Designing a minibinder against a rhodanese-like protein

A tryptophan on a helix, set among charged side chains, was the most distinctive residue of the binding site on the target, a rhodanese-like domain-containing protein from Pseudomonadota. All structures and binding outcomes described here were predicted by computation, and none was measured.

Target sequence: MKTFKEIVAEASKTITELMPWDVDERKKANEDLMIVDIREECEFSRFHIKGSMLVPRGILESACEEEYEDAIADLVDGRDKEIVVICRSGLRSVLGTQMLQIMGFKNVSSMKTGLRGWNDYELPLYDLKQNVLDPDDVDEMLKAGFCSAFMHPDRRTIIA

Starting binder, 80 residues: NGGKKYSEEELIQILKEAVAAKPSNVVDVYYILADQYGSKEAAKNKLKELLPYLPDKPFKEALEAVNNFFKLPEGEQVTR

Backbone model:
């Protein structure tokens, strides 16, 4: 039986991974770079990379095909676009990147270390009002338990 | 977060393999250590203990990657 980390380690051999500074450079060099954030809406609304597109992992595949209600035009037409897939820690995005490659996306990469690394490298993160956030505040929000949907009911007792 | 705890021997092997593939992969090891030891400071300290197990060239490359990633302890961009 393979673990989540084992599946990610296997997939990472077949996909391109970029460090946050590589992504920052590409973002500055290509205004048409698509940053696809596959986290959940509750994570994105707290902080995100400016101009990134929220596409939760659970709808990623259907978001790429115009026949589905979840379809996102920029993804449906995005097979030739430069795309960087991101998540919290760079693990979910590896699997998302692999799936997009299978679906015919020609220039797709995963950001290694995710938004943890982006924030630790002191690259800017924004709220929904487009305010740049203090890296220390973002670091606190990155800790487990900020989004109750991810906390198992039995583990909630550790909060108090 | 429920991650596997690695022995020191396992961490050394993970570090050697990660850096051999690409020096910047040392940052993955840093986050493994942060999860295992509970803080970023503990992770930095543990990484410094493990880096000398690398041969001289991979060691210098990995150290450079870490210093570039953490602006505060690396680089002359910020005086302390």
């Amino acid at each position: 039986m393979k673990t989540f980390k084992e599946i990610v380690a296997e997939a990472s051999k077949t996909i391109t991974e970029l460090m946050p500074w590589d992504v920052d450079e590409r973002k500055k060099a290509n205004e048409d770079l698509m940053i696809v954030d596959i986290r959940e809406e509750c994570e994105f609304s707290r902080f995100h990379i400016k101009g990134s597109m929220l596409v939760p992992r659970g709808i990623l595949e259907s978001a790429c095909e115009e026949e589905y209600e979840d379809a996102i035009a920029d993804l449906v037409d995005g097979r030739d676009k430069e795309i960087v897939v991101i998540c919290r820690s760079g693990l979910r995005s590896v699997l998302g990147t692999q799936m997009l490659q299978i679906m015919g996306f020609k220039n797709v990469s995963s950001m290694k270390t995710g938004l943890r690394g982006w924030n630790d490298y002191e690259l800017p993160l924004y709220d929904l009002k487009q305010n740049v956030l203090d890296p220390d505040d973002v670091d606190e929000m990155l800790k487990a338990g900020f989004c109750s949907a991810f906390m198992h009911p039995d583990r909630r007792t550790i909060i108090a | 977060n429920g991650g596997k705890k690695y022995s020191e021997e396992e961490l050394i092997q993970i570090l050697k393999e990660a850096v051999a593939a690409k020096p910047s992969n040392v940052v993955d090891v840093y986050y493994i250590l942060a999860d295992q030891y509970g803080s970023k400071e503990a992770a930095k300290n543990k990484l410094k203990e493990l880096l000398p197990y690398l041969p001289d060239k991979p060691f210098k490359e990995a150290l450079e990657a870490v210093n570039n990633f953490f602006k505060l302890p690396e680089g002359e961009q910020v005086t302390r």

At the start, binder Phe69 lay against that tryptophan, Trp21, and binder Lys71 met target Tyr121. From the binder's second helix, Val27 and Tyr31 covered target Thr113, while Asp28 and Asp35 formed salt bridges with target Lys112 and Arg116. Each design was made from the best design so far, and only improvements were carried forward.

1. Changing phenylalanine 69 to tryptophan left predicted affinity about the same. The larger ring, on the fourth helix, still lay against target Met19, Trp21 and Gly117 but lost Asp120, suggesting that extra bulk fitted without adding anything.

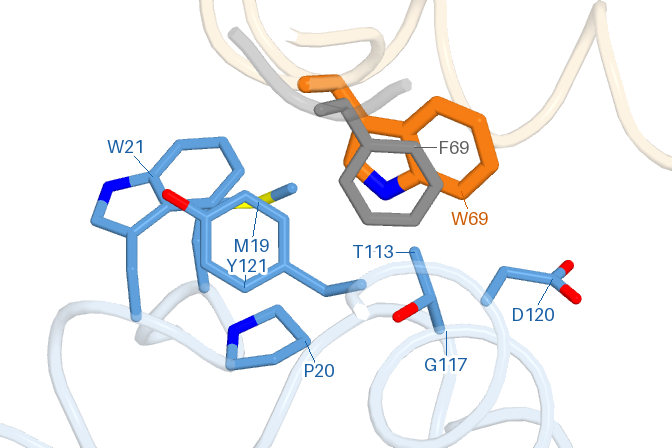
Phenylalanine 69 (gray) to tryptophan (orange), with target residues including Met19, Trp21 and Gly117 in blue. Here and below, any dashes link polar atoms that lie close in one sampled model; the description keeps to bonds found in a majority of the models.

2. Glutamine 77 to arginine made no appreciable difference in silico. Neither side chain at this loop position kept in contact with the target.

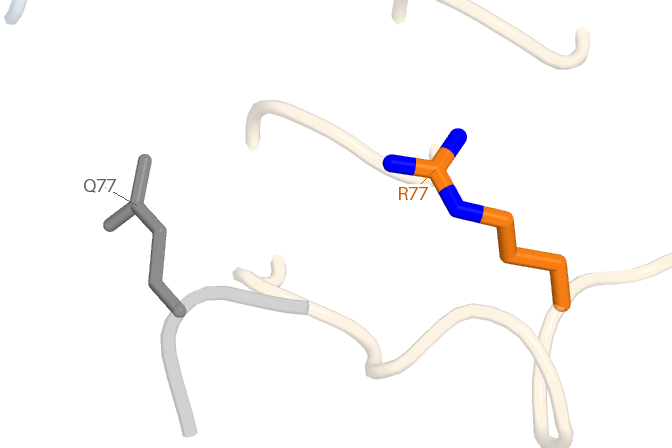
Glutamine 77 to arginine, with the old binder overlaid on the new pose and no target residue near enough to draw.

3. Tyrosine 31 to phenylalanine, together with lysine 71 to glutamate, was computed to be unfavorable. Binder Tyr31 had hydrogen-bonded to target Asp120, and Lys71 to the backbone of target Tyr121. The altered binder could not be placed reliably. Losing either hydrogen bond donor might have been responsible.

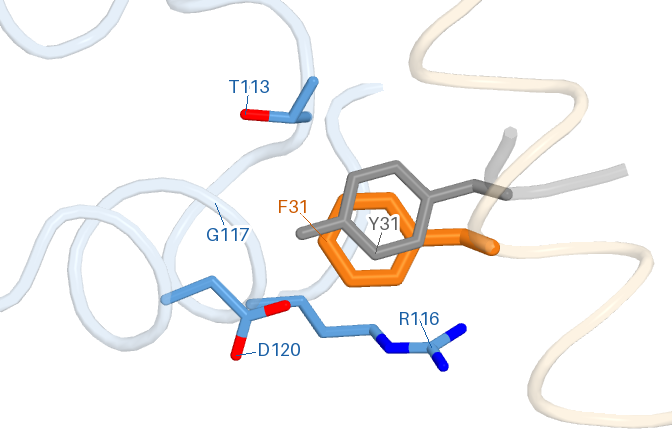
Tyrosine 31 to phenylalanine, beside target Thr113, Arg116, Gly117 and Asp120.

4. With aspartate 35 changed to glutamate, predicted affinity held steady. The longer acid lost the salt bridge to target Arg116, which suggested that this pairing contributed little.

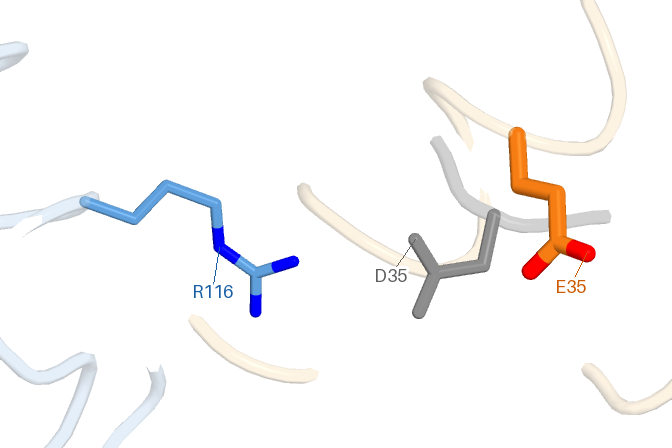
Aspartate 35 to glutamate, with target Arg116.

5. Asparagine 25 to glutamate, on the second helix, was computed to be neutral. A glancing contact with target Lys112 became a salt bridge, whose benefit may have been offset by the cost of drawing the charges out of water.

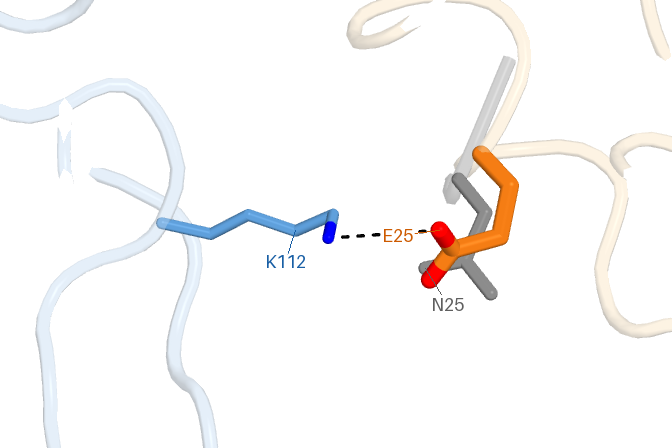
Asparagine 25 to glutamate, near target Lys112.

6. When asparagine 68 was changed to arginine, predicted affinity rose. The asparagine, on the fourth helix, had only grazed target Tyr121. Arginine lay against target Trp21 and formed a salt bridge with target Glu25. Its long side chain and flat, positive tip probably suited an aromatic ring beside an acid. The change was kept.

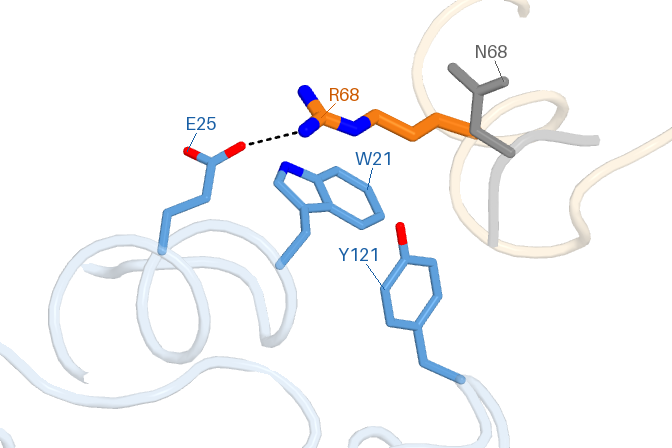
Asparagine 68 to arginine, with target Trp21, Glu25 and Tyr121.

7. Serine 24 to methionine improved the modelled interface greatly and was carried forward. Serine, on the second helix, had touched only target Met19, whereas methionine also reached Glu17 and Lys112, probably burying more surface. Nearby, binder Lys22 gained hydrogen bonds to target Ser12 and the backbone of Ile15, and binder Asp28 settled against target Lys112.

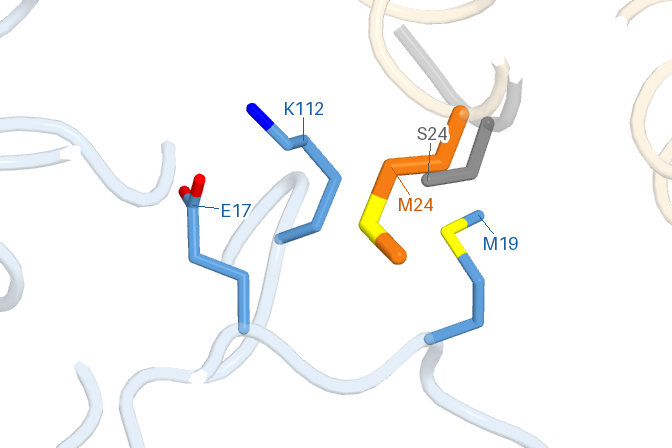
Serine 24 to methionine, among target Glu17, Met19 and Lys112.

8. The design combining asparagine 1 to valine with valine 27 to lysine underperformed badly in silico, and no dependable binding pose emerged. Binder Asn1 had merely brushed target Ile159, while Val27 had rested on target Met19 and Thr113. Putting a charge into that packed spot seemed the likelier cause, though neither change was tested alone.

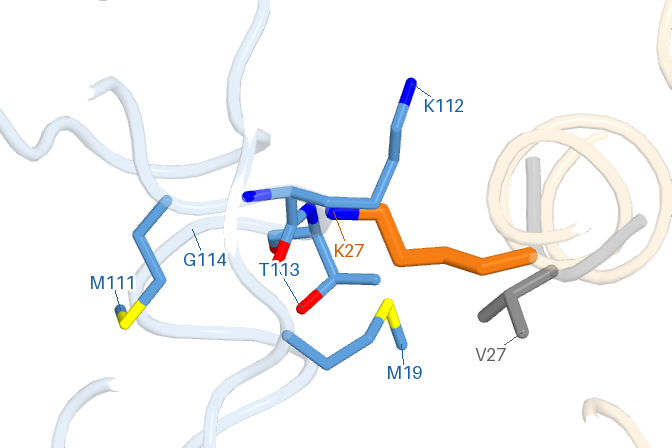
Valine 27 to lysine, overlaid on the earlier pose, with target residues including Met19, Lys112 and Thr113.

9. On changing arginine 68 to alanine, predicted affinity fell. Alanine still touched target Trp21 but could not pair with target Glu25, and binder Lys22 lost hydrogen bonds to target Ser12 and Ile15. Contact with the ring alone apparently did not replace arginine's charge and reach.

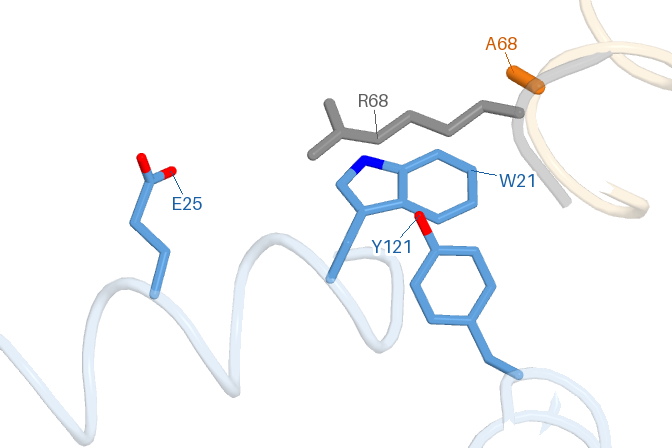
Arginine 68 to alanine, beside target Trp21, Glu25 and Tyr121.

10. Methionine 24 to lysine roughly matched the best design so far in silico, so methionine stayed. Lysine lost target Glu17 but still lay along target Met19 and Lys112. Given serine's much poorer showing, length appeared to matter more here than charge.

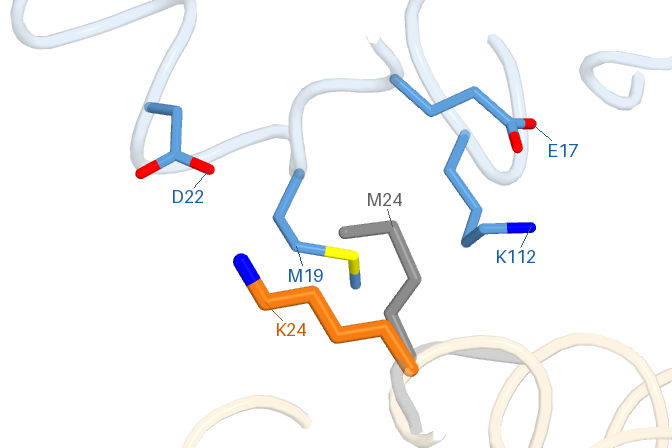
Methionine 24 to lysine, with target Glu17, Met19, Asp22 and Lys112.

11. Phenylalanine 69 to tyrosine made the modelled interface deteriorate sharply. The ring kept target Trp21 but exchanged Gly117 for Met19, and binder Lys22 lost its hydrogen bonds to target Ser12 and Ile15. Since tryptophan had been tolerated earlier, size alone was an unlikely cause. The hydroxyl may have fitted poorly and shifted the binder.

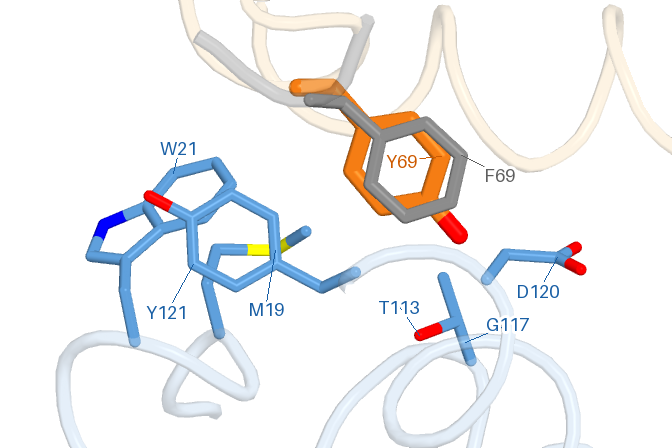
Phenylalanine 69 to tyrosine, with target residues including Met19, Trp21 and Gly117.

12. Arginine 68 to phenylalanine, paired with lysine 71 to isoleucine, was computed to be strongly unfavorable. Binder Phe68 touched target Trp21 without the salt bridge to Glu25, and Ile71 let go of target Tyr121. The hydrogen bonds from binder Lys22 also vanished. Both changes removed polar contacts, so the loss could not be assigned to either.

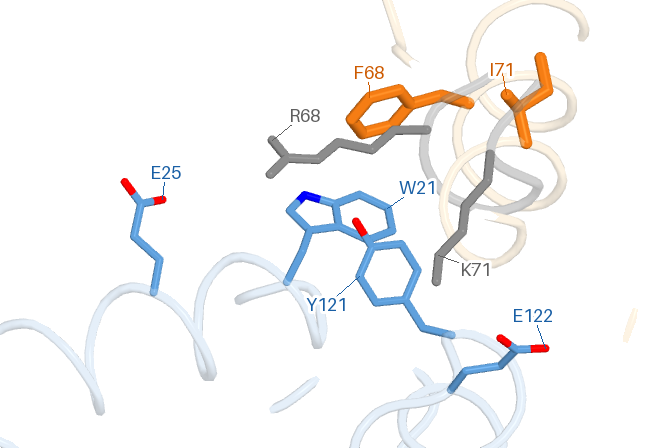
Arginine 68 to phenylalanine and lysine 71 to isoleucine, with target Trp21, Glu25, Tyr121 and Glu122.

13. Valine 27 to methionine outperformed the best design so far in silico and was retained. Methionine kept target Met19 and lost Thr113, while binder Phe69 gained contact with target Asp120 and binder Lys40 came near the like charge of target Arg116. These contacts did not clearly explain the gain, although a flexible side chain may have let the helices seat better.

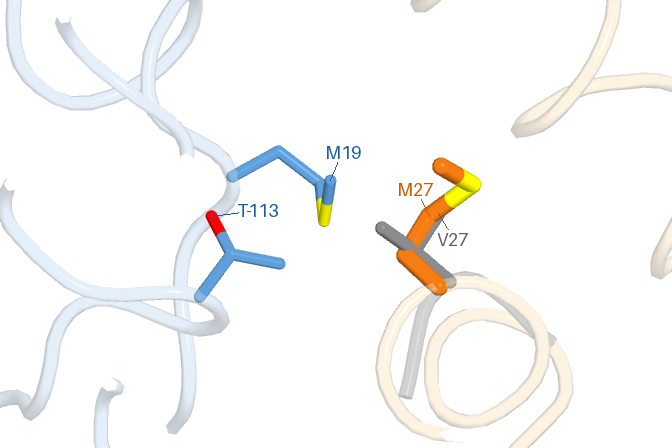
Valine 27 to methionine, beside target Met19 and Thr113.

14. Aspartate 35 to leucine left predicted affinity essentially unchanged. Leucine traded the salt bridge with target Arg116 for contact with target Ile158, and binder Tyr31 lost a hydrogen bond to the backbone of target Arg116. As with glutamate, the salt bridge appeared dispensable.

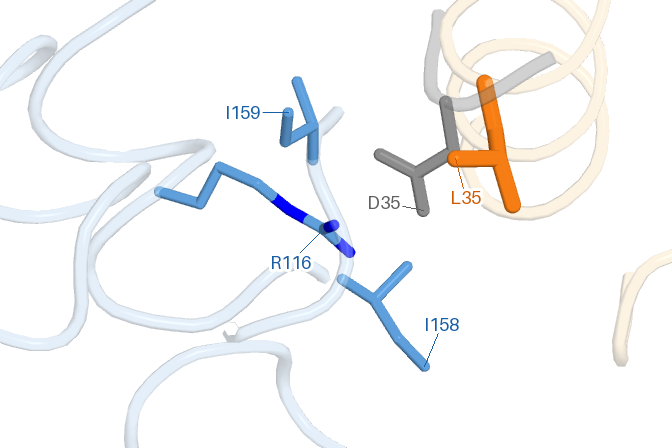
Aspartate 35 to leucine, with target Arg116, Ile158 and Ile159.

15. With lysine 40 changed to arginine and arginine 68 to phenylalanine, predicted affinity fell steeply. Binder Arg40, on the third helix, kept salt bridges to target Asp120 and Asp139 and added Asp136. However, binder Phe68 again lacked the link to target Glu25, and binder Lys22 lost its hydrogen bonds. The resemblance to designs 9 and 12 pointed toward position 68, without ruling out position 40.

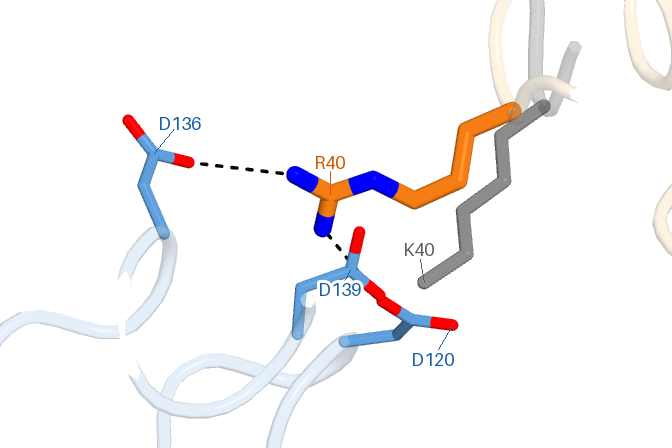
Lysine 40 to arginine, near target Asp120, Asp136 and Asp139.

16. Methionine 27 to tyrosine underperformed by a wide margin in silico. The ring touched target Met19 and Thr113, but its binder neighbors suffered: Met24 left target Met19, Asp28 no longer packed against target Lys112, and Tyr31 lost its hydrogen bond to the backbone of target Arg116. The rigid ring probably wedged the helix outward.

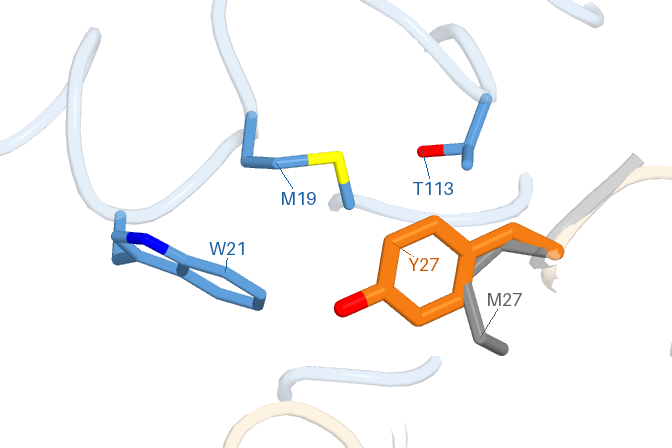
Methionine 27 to tyrosine, with target Met19, Trp21 and Thr113.

17. Leucine 63 to alanine, together with alanine 65 to isoleucine, improved the modelled interface, and both changes to the fourth helix were kept. Position 63 had no lasting target contact before or after. Binder Ala65 had skimmed target Trp21, and Ile65 also brushed target Met19, while binder Met27 moved from target Met19 to Thr113. Such light contacts left the gain unexplained, and neither change could be credited alone.

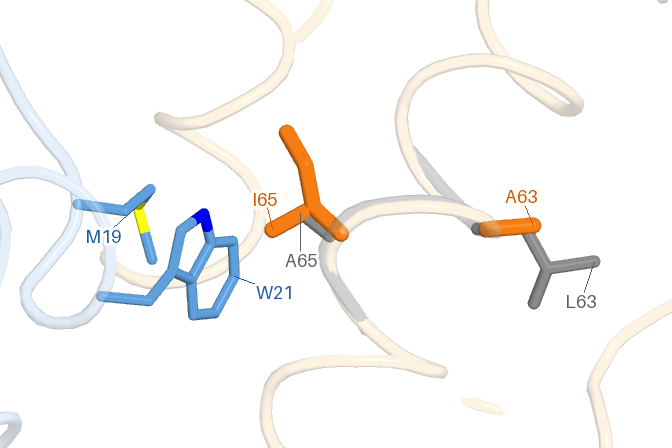
Alanine 65 to isoleucine and leucine 63 to alanine, with target Met19 and Trp21.

Design 17 was the best overall. Carrying Met24, Met27, Ala63, Ile65 and Arg68, it far outperformed the starting binder in silico, and its interface was predicted with confidence.

Final binder: NGGKKYSEEELIQILKEAVAAKPMNVMDVYYILADQYGSKEAAKNKLKELLPYLPDKPFKEAAEIVNRFFKLPEGEQVTR

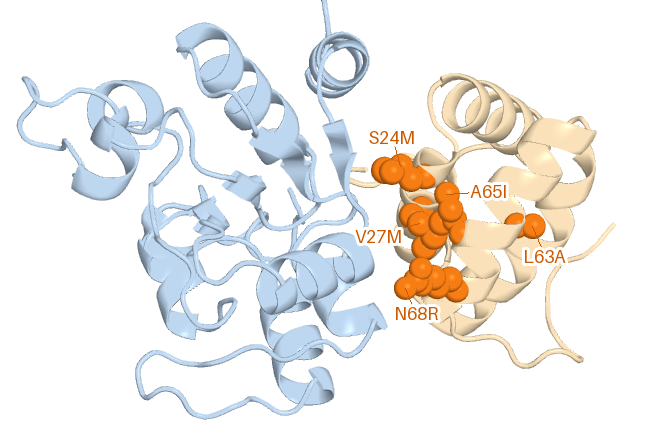
The whole final complex, with the target pale blue, the binder pale orange and side chains that differ from the start as orange spheres.

Against this target, the predictions favored a long side chain at binder position 24, lying across target Met19 and Lys112, and a flexible, nonpolar methionine at 27. Around target Trp21, they favored arginine at 68, which also reached target Glu25, phenylalanine or tryptophan at 69, and binder Ala63 and Ile65 as a pair. Binder Lys22, Asp28, Tyr31, Lys40 and Lys71 supplied further polar contacts, though their individual worth was not isolated. Binder positions 25, 35 and 77 tolerated the changes tried.

The predictions disfavored tyrosine at 27 or 69 and the loss of arginine at 68. From paired changes only, they also cautioned against lysine at 27 and against removing the hydrogen bond donors at 31 and 71.